# Mutating a Minibinder Against a DUF4274 Domain

The starting design is a helical minibinder of 74 residues, and its target is a DUF4274 domain-containing protein from the Terrabacteria group. Every structure and outcome described here is computed rather than measured.

Target sequence: MVYNDLRSKLNEYNWDDGFEIPKQILAAPSCDLALALEIFYLSDGYAFLDDSTKTTDLKEWRKFITVLYDDILNNKFPKTSTAFEIPLSQVQKYKLQKKGISKIFLTDL

Starting binder sequence: MDEVIRLLRIAIAISDDEDIRRMIRFMLRYAERRLLEPMIRELRRIYDEASDPIVRFIIRRIIRILEEEKRRRQ

This is the structural model for those sequences.
């Protein structure tokens, strides 16, 4: 499955349908780091990194986002020429860095 | 949802704060997917960081539209 097919699957995906489609995209060989980070931030990744999820108590979300977080941290996804702009302010990036969050989540591609 | 997208683009165009612009640009991805509750949560976060009163007014208007749509779906 080529990258443009993965992009199309993500664009047509309805998040009310759970996390199965995002899991399929992330498992594909052509899924790069930029796409993985986009899915991470679309999936409430900031709330996970900030540890502010007391009011979001979805076990399926926590299982999904934790696995994705670990996969990104462990370099599962190849870095390519695809751009991705991290959707955080400089203040938010600084606070997460002080909490020990890896720069892989904080650096524009 | 068309009105939300229009307001998001206006906020991007008028903001002189690159941090605010990058966060609002990403909100267009949420709007394409019609993700009401995540959008409301993220827009409140952006509202707290924005200092421009016109940008803040636009964000509040978007939040009200989304909250009304959320209630209609319930």
């Amino acid at each position: 499955m080529v990258y443009n097919d993965l992009r199309s699957k993500l664009n047509e995906y309805n998040w009310d349908d759970g996390f199965e489609i995002p899991k399929q995209i992330l498992a594909a060989p052509s899924c790069d780091l930029a796409l993985a980070l986009e899915i991470f931030y679309l999936s409430d990744g900031y709330a996970f990194l900030d540890d502010s999820t007391k009011t979001t108590d979805l076990k399926e979300w926590r299982k999904f986002i934790t696995v994705l977080y670990d996969d990104i941290l462990n370099n599962k996804f190849p870095k390519t020429s695809t751009a991705f702009e991290i959707p955080l302010s400089q203040v938010q990036k600084y606070k997460l860095q002080k909490k020990g969050i890896s720069k892989i989540f904080l650096t524009d591609l | 949802m068309d009105e939300v997208i229009r307001l998001l683009r206006i906020a991007i165009a008028i903001s002189d704060d690159e941090d605010i612009r990058r966060m609002i640009r990403f909100m267009l991805r949420y709007a394409e997917r019609r993700l009401l509750e995540p959008m409301i949560r993220e827009l409140r976060r952006i509202y707290d960081e924005a200092s421009d009163p016109i940008v803040r007014f636009i964000i509040r208007r978007i939040i009200r539209i989304l909250e009304e749509e959320k209630r209609r779906r319930q």

The binder's second helix lies along a target loop running from Phe84 to Ser89. From this helix, Asp19 hydrogen bonds to the backbone of target Gln90, Arg22 and Arg25 pair with acidic side chains, and Met23 and Phe26 supply nonpolar contacts. The binder loop that follows, bearing Arg29, Tyr30, Arg33 and Leu35, reaches the surface around target Asn11, Trp15, Glu38 and Leu42. The third helix adds contacts with target Asp44, Tyr46, Ser89 and Gln92.

Each mutant is made from, and compared with, the best design so far, called the current lead. At first this is the starting design.

## 1. D19L

D19L greatly weakens predicted binding. In the second helix, binder Asp19 rests against target Ser89 and hydrogen bonds to the backbone of Gln90. With leucine, the binder cannot be placed reliably on the target. Target Gln90 begins a helix, where exposed backbone amides commonly welcome a carboxylate, so leucine probably leaves a polar site unsatisfied. The starting design remains the lead.

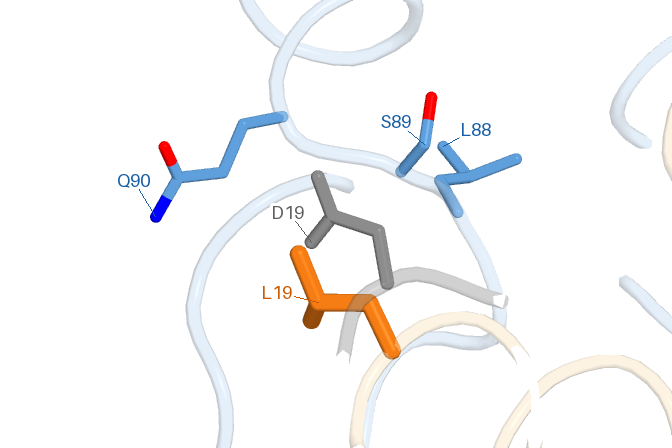
D19L is shown with the old side chain in gray, the new one in orange, and target Leu88, Ser89 and Gln90 in blue. In every panel, a dashed line is a polar contact in that particular model; the text counts only contacts that most of the models share.

## 2. E42F

For the E42F mutant, the computed affinity holds about steady. Binder Glu42, in the third helix, sits near the like charge of target Asp44, whereas phenylalanine packs against target Pro87. This looks like a good exchange, but other contacts shift: binder Tyr30 trades a hydrogen bond to the backbone of target Tyr41 for one to Glu38, and binder Arg45 loses its bond to target Gln92. Gains and losses may cancel. The mutation is not kept.

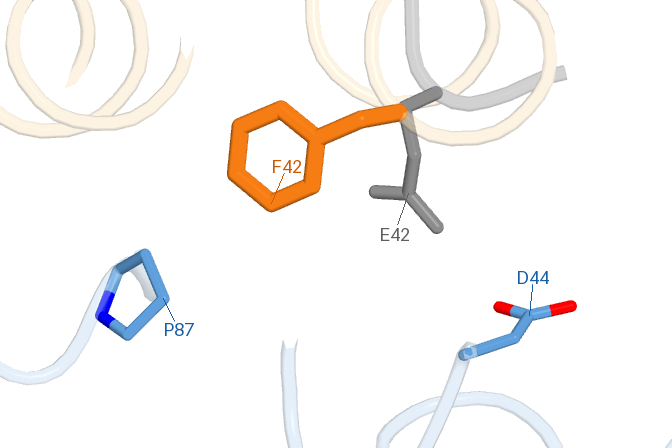
E42F is shown beside target Asp44 and Pro87.

## 3. R22F

The predicted outcome of R22F is a large loss of binding. Binder Arg22, in the second helix, lies against target Glu85, hydrogen bonds to the backbone of Ile86 and forms a salt bridge with Asp108. Phenylalanine can make neither polar interaction, and no dependable complex emerges. Those interactions apparently outweigh any repulsion between the arginine and nearby target Lys93, and Arg22 stays in the binder.

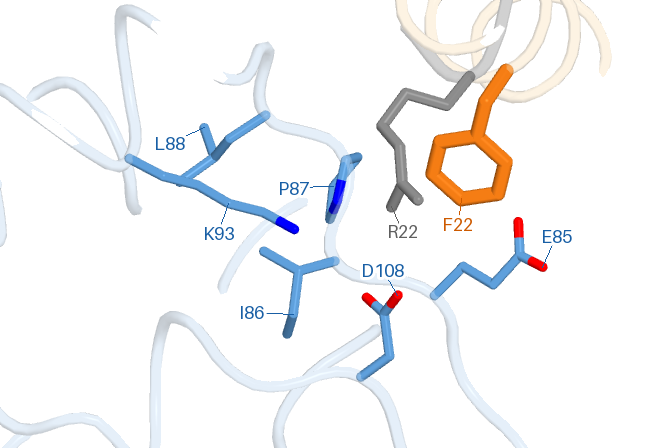
R22F is shown with target Glu85, Ile86, Pro87, Leu88, Lys93 and Asp108.

## 4. R60A

The R60A mutant far outperforms the current lead in the predictions. Position 60 lies in the binder's fourth helix, and neither arginine nor alanine there keeps a steady contact with the target. Elsewhere, binder Tyr30 gives up its bond to the backbone of target Tyr41, hydrogen bonds to target Arg7 and Glu38, and packs against the latter. Binder Glu42 is no longer close to target Asp44, while binder Met23 loses its packing on target Ser89.

An indirect effect on how the binder folds or sits is plausible. However, E42F produces some of the same shifts without benefit, so the contacts do not fully explain the gain. R60A is carried forward in the new lead.

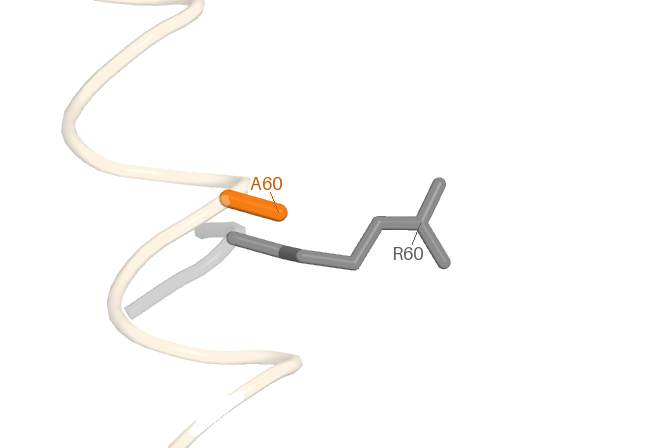
R60A is shown with no target residue close enough to be drawn.

## 5. F26Q

Placed in the current lead, F26Q seems highly unfavorable to modelled binding. Binder Phe26 projects from the second helix into a hydrophobic patch formed by target Tyr41, Leu42, Phe84 and Pro87. The glutamine mutant finds no convincing position on the target. A flexible, polar amide is presumably a poor substitute for a broad ring among these nonpolar neighbors, and the lead keeps its phenylalanine.

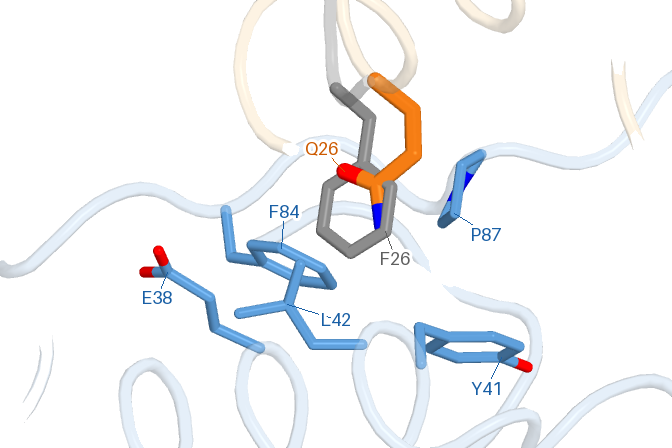
F26Q is shown among target Glu38, Tyr41, Leu42, Phe84 and Pro87.

## 6. R33G

R33G weakens predicted binding. In the lead, binder loop residue Arg33 lies along target Asn11, Glu12 and Tyr13 and hydrogen bonds to the Asn11 backbone, while its own backbone bonds to that of target Trp15. Glycine holds none of these contacts steadily, and binder Tyr30 also loses its bonds to target Arg7 and Glu38. Besides removing a side chain, glycine may make the whole loop more mobile. The mutation is dropped.

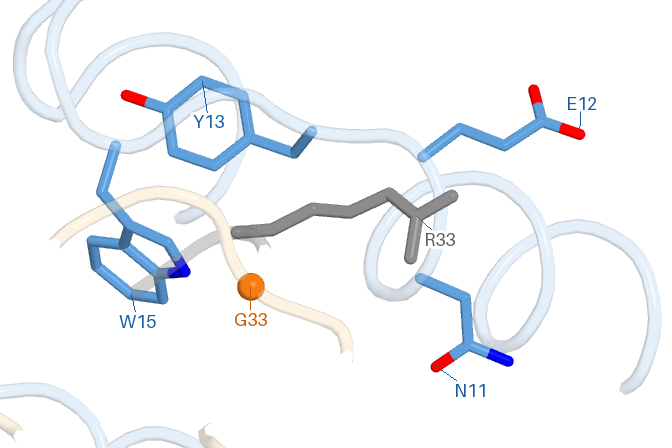
R33G is shown beside target Asn11, Glu12, Tyr13 and Trp15.

## 7. Y30P

For the Y30P mutant, the expected affinity declines sharply. Binder Tyr30, in the same loop, packs against target Leu10, Asn11, Glu38 and Leu42 and hydrogen bonds to Arg7, Asn11 and Glu38. Proline retains only the packing on Asn11, and binder Arg33 loses much of its hold as well. The missing ring and hydroxyl are likely causes, although proline could also distort the backbone. The lead is unchanged.

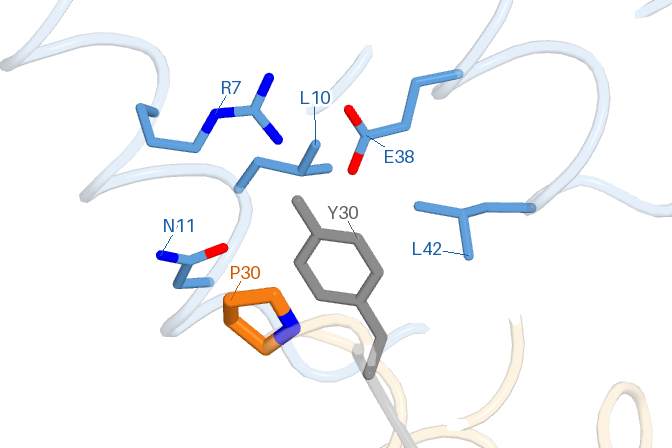
Y30P is shown with target Arg7, Leu10, Asn11, Glu38 and Leu42.

## 8. M23Q

The computed result of M23Q is a large loss in engagement of the target. Binder Met23, in the second helix, only grazes target Pro87, Leu88, Ser89 and Gln92, and glutamine brushes the same residues apart from Leu88. So small a local difference hardly explains the result. The cost may come from placing a polar group in a sheltered spot, or from a wider shift, since binder Tyr30 loses its bonds to target Arg7 and Glu38. Methionine is retained.

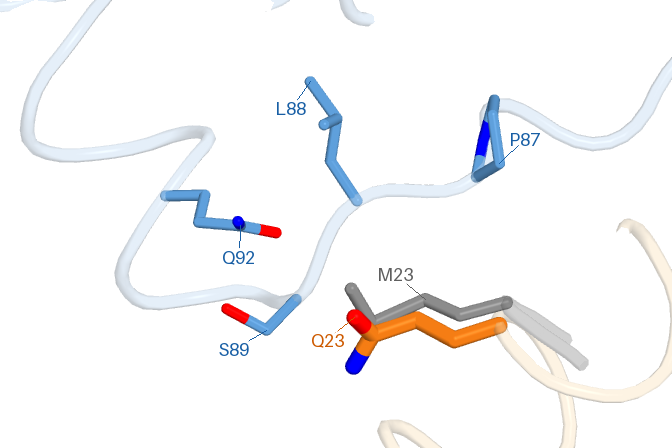
M23Q is shown near target Pro87, Leu88, Ser89 and Gln92.

## 9. E49Q

The E49Q mutant roughly matches the current lead in predicted binding. Binder Glu49, in the third helix, hydrogen bonds to target Ser89. Glutamine preserves that bond and adds packing against target Gln92, while binder Tyr30 and Arg33 shed some contacts. A serine can bond with an amide as well as a carboxylate, which suggests that the charge is dispensable here. With no clear gain, the mutation is not adopted.

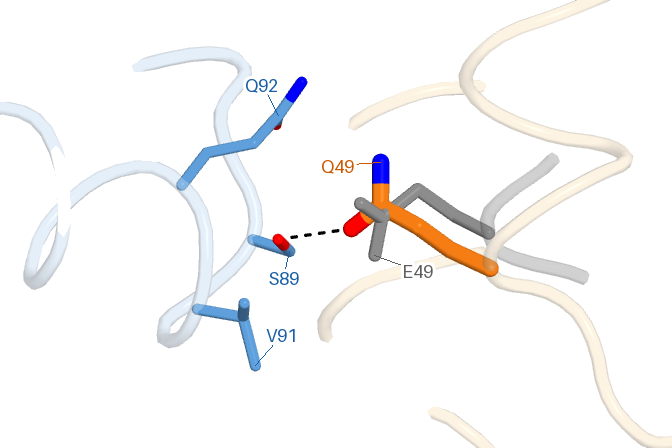
E49Q is shown beside target Ser89, Val91 and Gln92.

## 10. R29F

In the current lead, R29F appears strongly unfavorable to computed binding. Binder Arg29, just after the second helix, forms a salt bridge with target Glu38, though it also lies near the positive charge of target Arg7. With phenylalanine, the prediction settles on no trustworthy arrangement of the two proteins. Losing the salt bridge probably costs more than relieving the repulsion returns, and the lead stands.

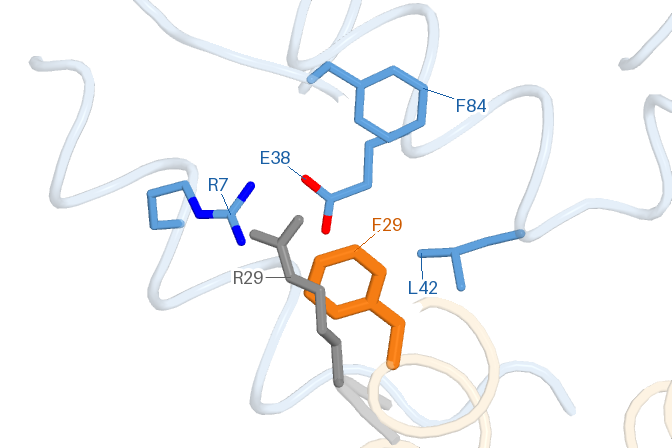
R29F is shown with target Arg7, Glu38, Leu42 and Phe84.

## 11. Y30K

Y30K severely weakens modelled binding. A lysine in this binder loop position might be expected to pair with target Glu38, but it merely rests on target Leu42. The tyrosine's hydrogen bonds to target Arg7, Asn11 and Glu38 disappear, and binder Arg33 again loses contacts. A flexible, charged chain seems unable to replace a rigid ring that holds a hydroxyl among these partners. The mutation is discarded.

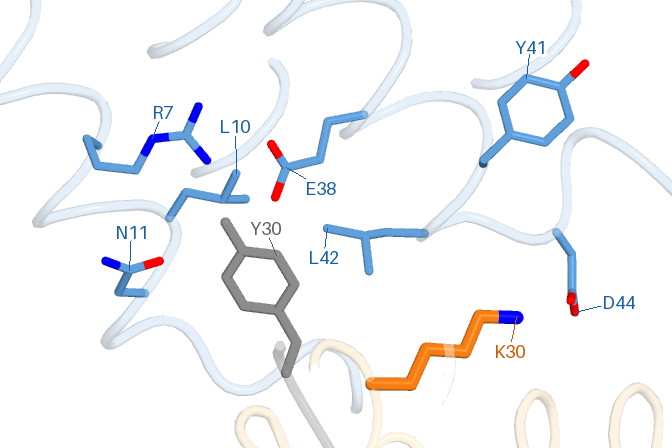
Y30K is shown among target Arg7, Leu10, Asn11, Glu38, Tyr41, Leu42 and Asp44.

## 12. R34V

For the R34V mutant, the predicted affinity falls steeply. Binder loop residue Arg34 leans on target Leu42 in the lead. Valine makes no lasting contact, and neighboring binder Arg33 loses its packing on target Glu12 and Tyr13. The shorter side chain may lack the reach, or may favor a different loop shape that unsettles its neighbor. Arginine stays.

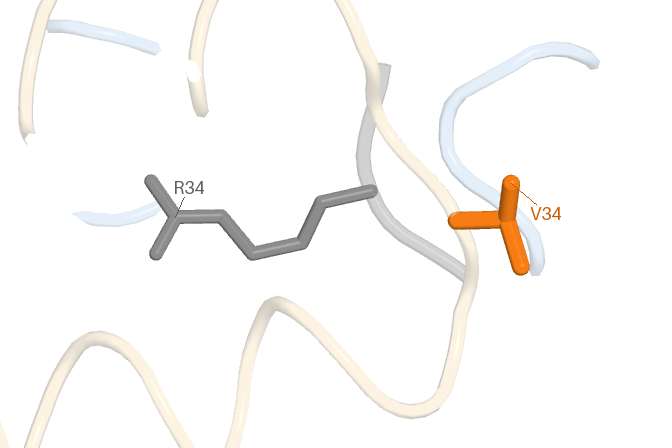
R34V is shown with the old binder laid onto the new pose and no target residue near enough to draw.

## 13. Y30L

The modelled outcome of Y30L is a large loss of binding. Leucine keeps the binder's contact with target Leu42, but lacks the tyrosine's other packing and its hydrogen bonds to target Arg7, Asn11 and Glu38. Contacts elsewhere are unchanged, which makes this a cleaner comparison than proline or lysine. Together, the three suggest that the site needs tyrosine's own shape and bonding, although none separates the ring from the hydroxyl. The lead keeps Tyr30.

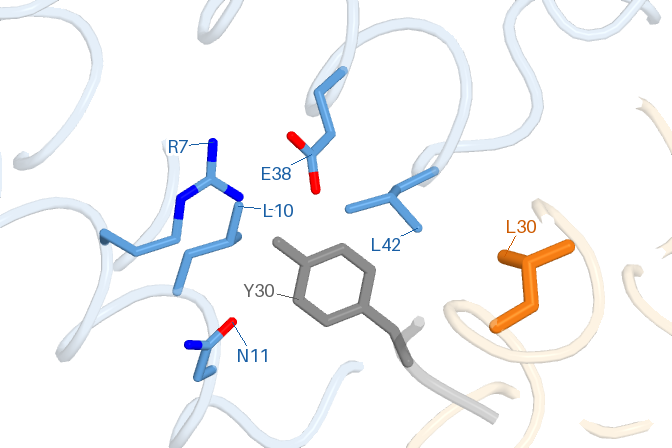
Y30L is shown with target Arg7, Leu10, Asn11, Glu38 and Leu42.

## 14. R29K

The R29K mutant outperforms the current lead in computed binding. Like arginine, binder Lys29 forms a salt bridge with target Glu38 and sits near target Arg7. Binder Tyr30 loses its packing on that glutamate but keeps the hydrogen bond. These contacts do not explain the improvement, though lysine's smaller charged group may fit more easily beside the target arginine. Set against R29F, the result suggests that positive charge matters here. R29K joins R60A in the new lead.

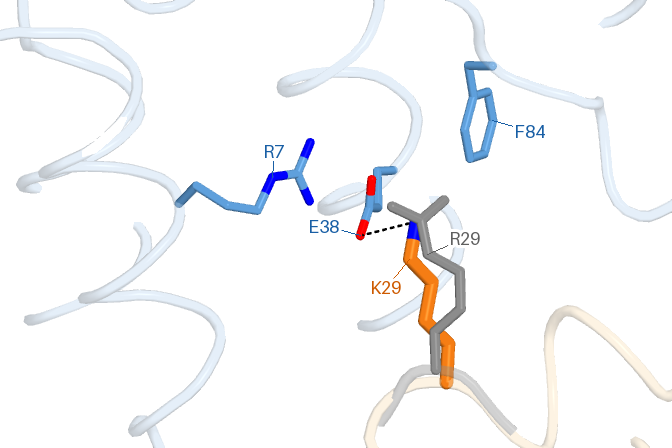
R29K is shown beside target Arg7, Glu38 and Phe84.

## 15. F26Q

Placed in the updated lead, F26Q again seems highly unfavorable to predicted binding. Binder Phe26 still sits among target Tyr41, Leu42, Phe84 and Pro87, and glutamine once more leaves the binder without a reliable placement. The gain from R29K apparently cannot offset the loss of this hydrophobic packing. The mutation is not kept.

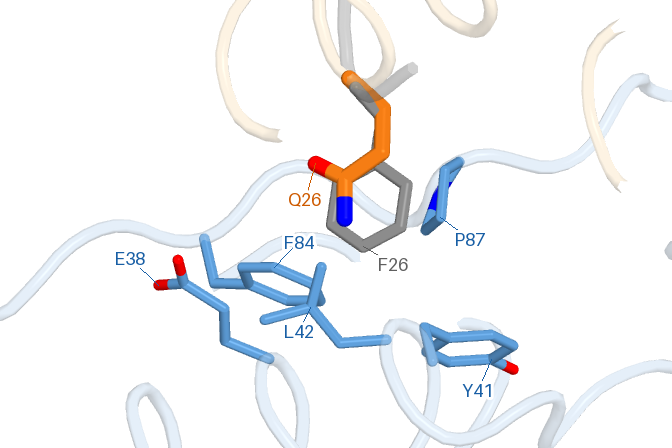
F26Q is shown with target Glu38, Tyr41, Leu42, Phe84 and Pro87.

## 16. R34N

R34N weakens computed binding. In this lead, binder Arg34 makes only glancing contact with target Trp15 and Leu42, and asparagine has no consistent partner. The surrounding loop contacts rearrange, with binder Tyr30 losing its bonds to target Arg7 and Asn11 and its packing on Leu10. Since valine and asparagine both disturb neighbors, the arginine may serve mainly to support the loop's shape. It is retained.

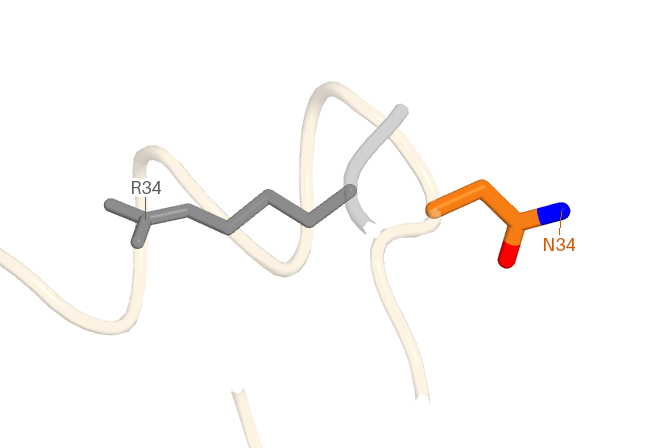
R34N is shown with the old binder superposed on the new pose and no target residue close enough to appear.

## 17. D19V

For the D19V mutant, the modelled affinity declines greatly. Valine still lies against target Ser89, but cannot make the hydrogen bond that binder Asp19 forms with the backbone of target Gln90. Binder Met23 also loses its packing on target Leu88. Leucine and valine both fare badly at binder position 19, which points to the polar bond as the important feature. The lead is unchanged.

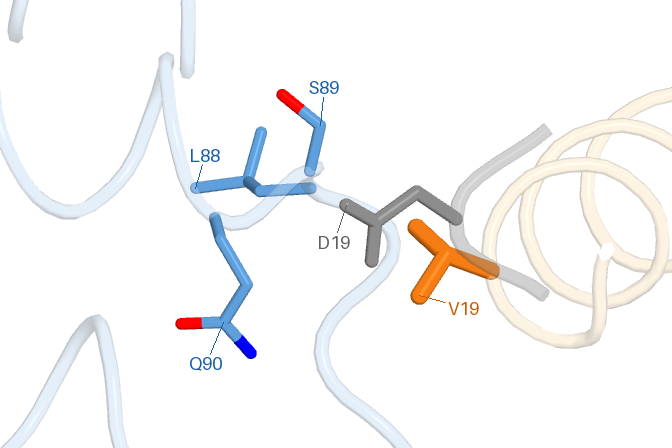
D19V is shown beside target Leu88, Ser89 and Gln90.

## 18. R33G

The predicted outcome of R33G in this lead is a large loss of binding. Binder Arg33 now lies along the target from Asn11 to Asn14 and bonds to the backbones of Asn11 and Trp15. Glycine only skims target Tyr13, Asn14 and Trp15, and binder Tyr30 loses its bonds to target Arg7 and Asn11. As before, the two loop residues appear to hold each other in place. The mutation is rejected.

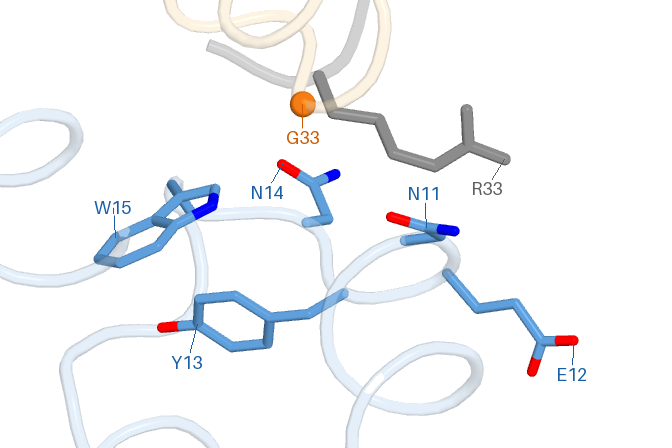
R33G is shown with target Asn11, Glu12, Tyr13, Asn14 and Trp15.

## 19. I5K

The I5K mutant about matches the current lead in expected affinity. Position 5 is in the binder's first helix, where neither isoleucine nor lysine steadily touches the target. Binder Tyr30 regains packing on target Glu38, while binder Arg22 loses packing on target Glu85. Lying outside the interface probably lets this position tolerate a charge. The mutation is not carried forward.

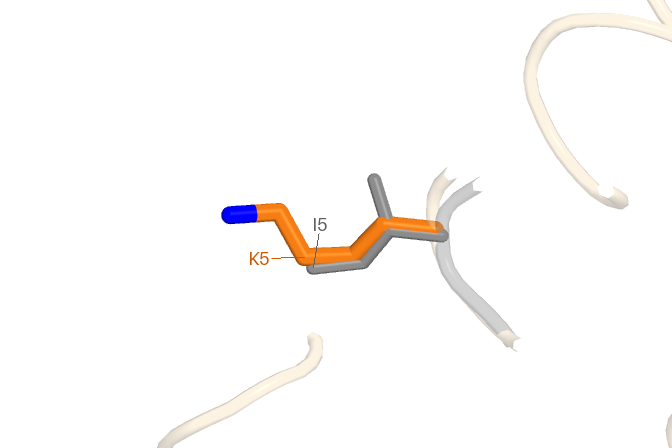
I5K is shown with no target residue near enough to be drawn.

## The final design

The best design overall carries R29K and R60A. It is predicted to bind far better than the starting design, and its interface is modelled with confidence.

Final binder sequence: MDEVIRLLRIAIAISDDEDIRRMIRFMLKYAERRLLEPMIRELRRIYDEASDPIVRFIIARIIRILEEEKRRRQ

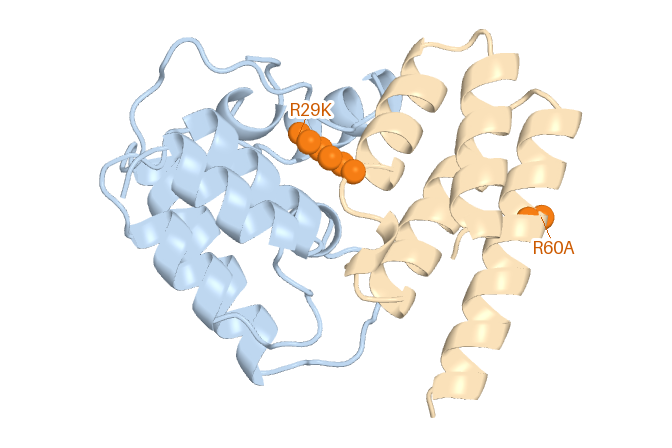
The whole final complex is shown with the target in pale blue, the binder in pale orange, and the R29K and R60A side chains as orange spheres.

## What this target wants from a binder

Along the binder's second helix, the predictions favor a hydrophobic anchor supported by specific polar contacts. Phe26 supplies a ring for the patch of target Tyr41, Leu42, Phe84 and Pro87, and nonpolar methionine is preferred to glutamine at binder position 23. Binder Asp19 offers a hydrogen bond acceptor to the backbone of target Gln90, while binder Arg22 provides a long, positive side chain for target Glu85, Asp108 and the Ile86 backbone.

In the binder loop, the predictions favor a positive charge at position 29 facing target Glu38, with lysine ahead of arginine. They favor tyrosine at position 30, where it both packs and hydrogen bonds, and arginines at positions 33 and 34, the first lying along the target and the second perhaps steadying the loop.

Binder positions 5, 42 and 49 each tolerate the one replacement tried, and alanine is strongly preferred to arginine at position 60 despite lying outside the interface. The changes to avoid, by these predictions, are nonpolar replacements for the charged residues at binder positions 19, 22 and 29, polar replacements at 23 and 26, and any that remove the tyrosine at 30 or shorten the side chains at 33 and 34.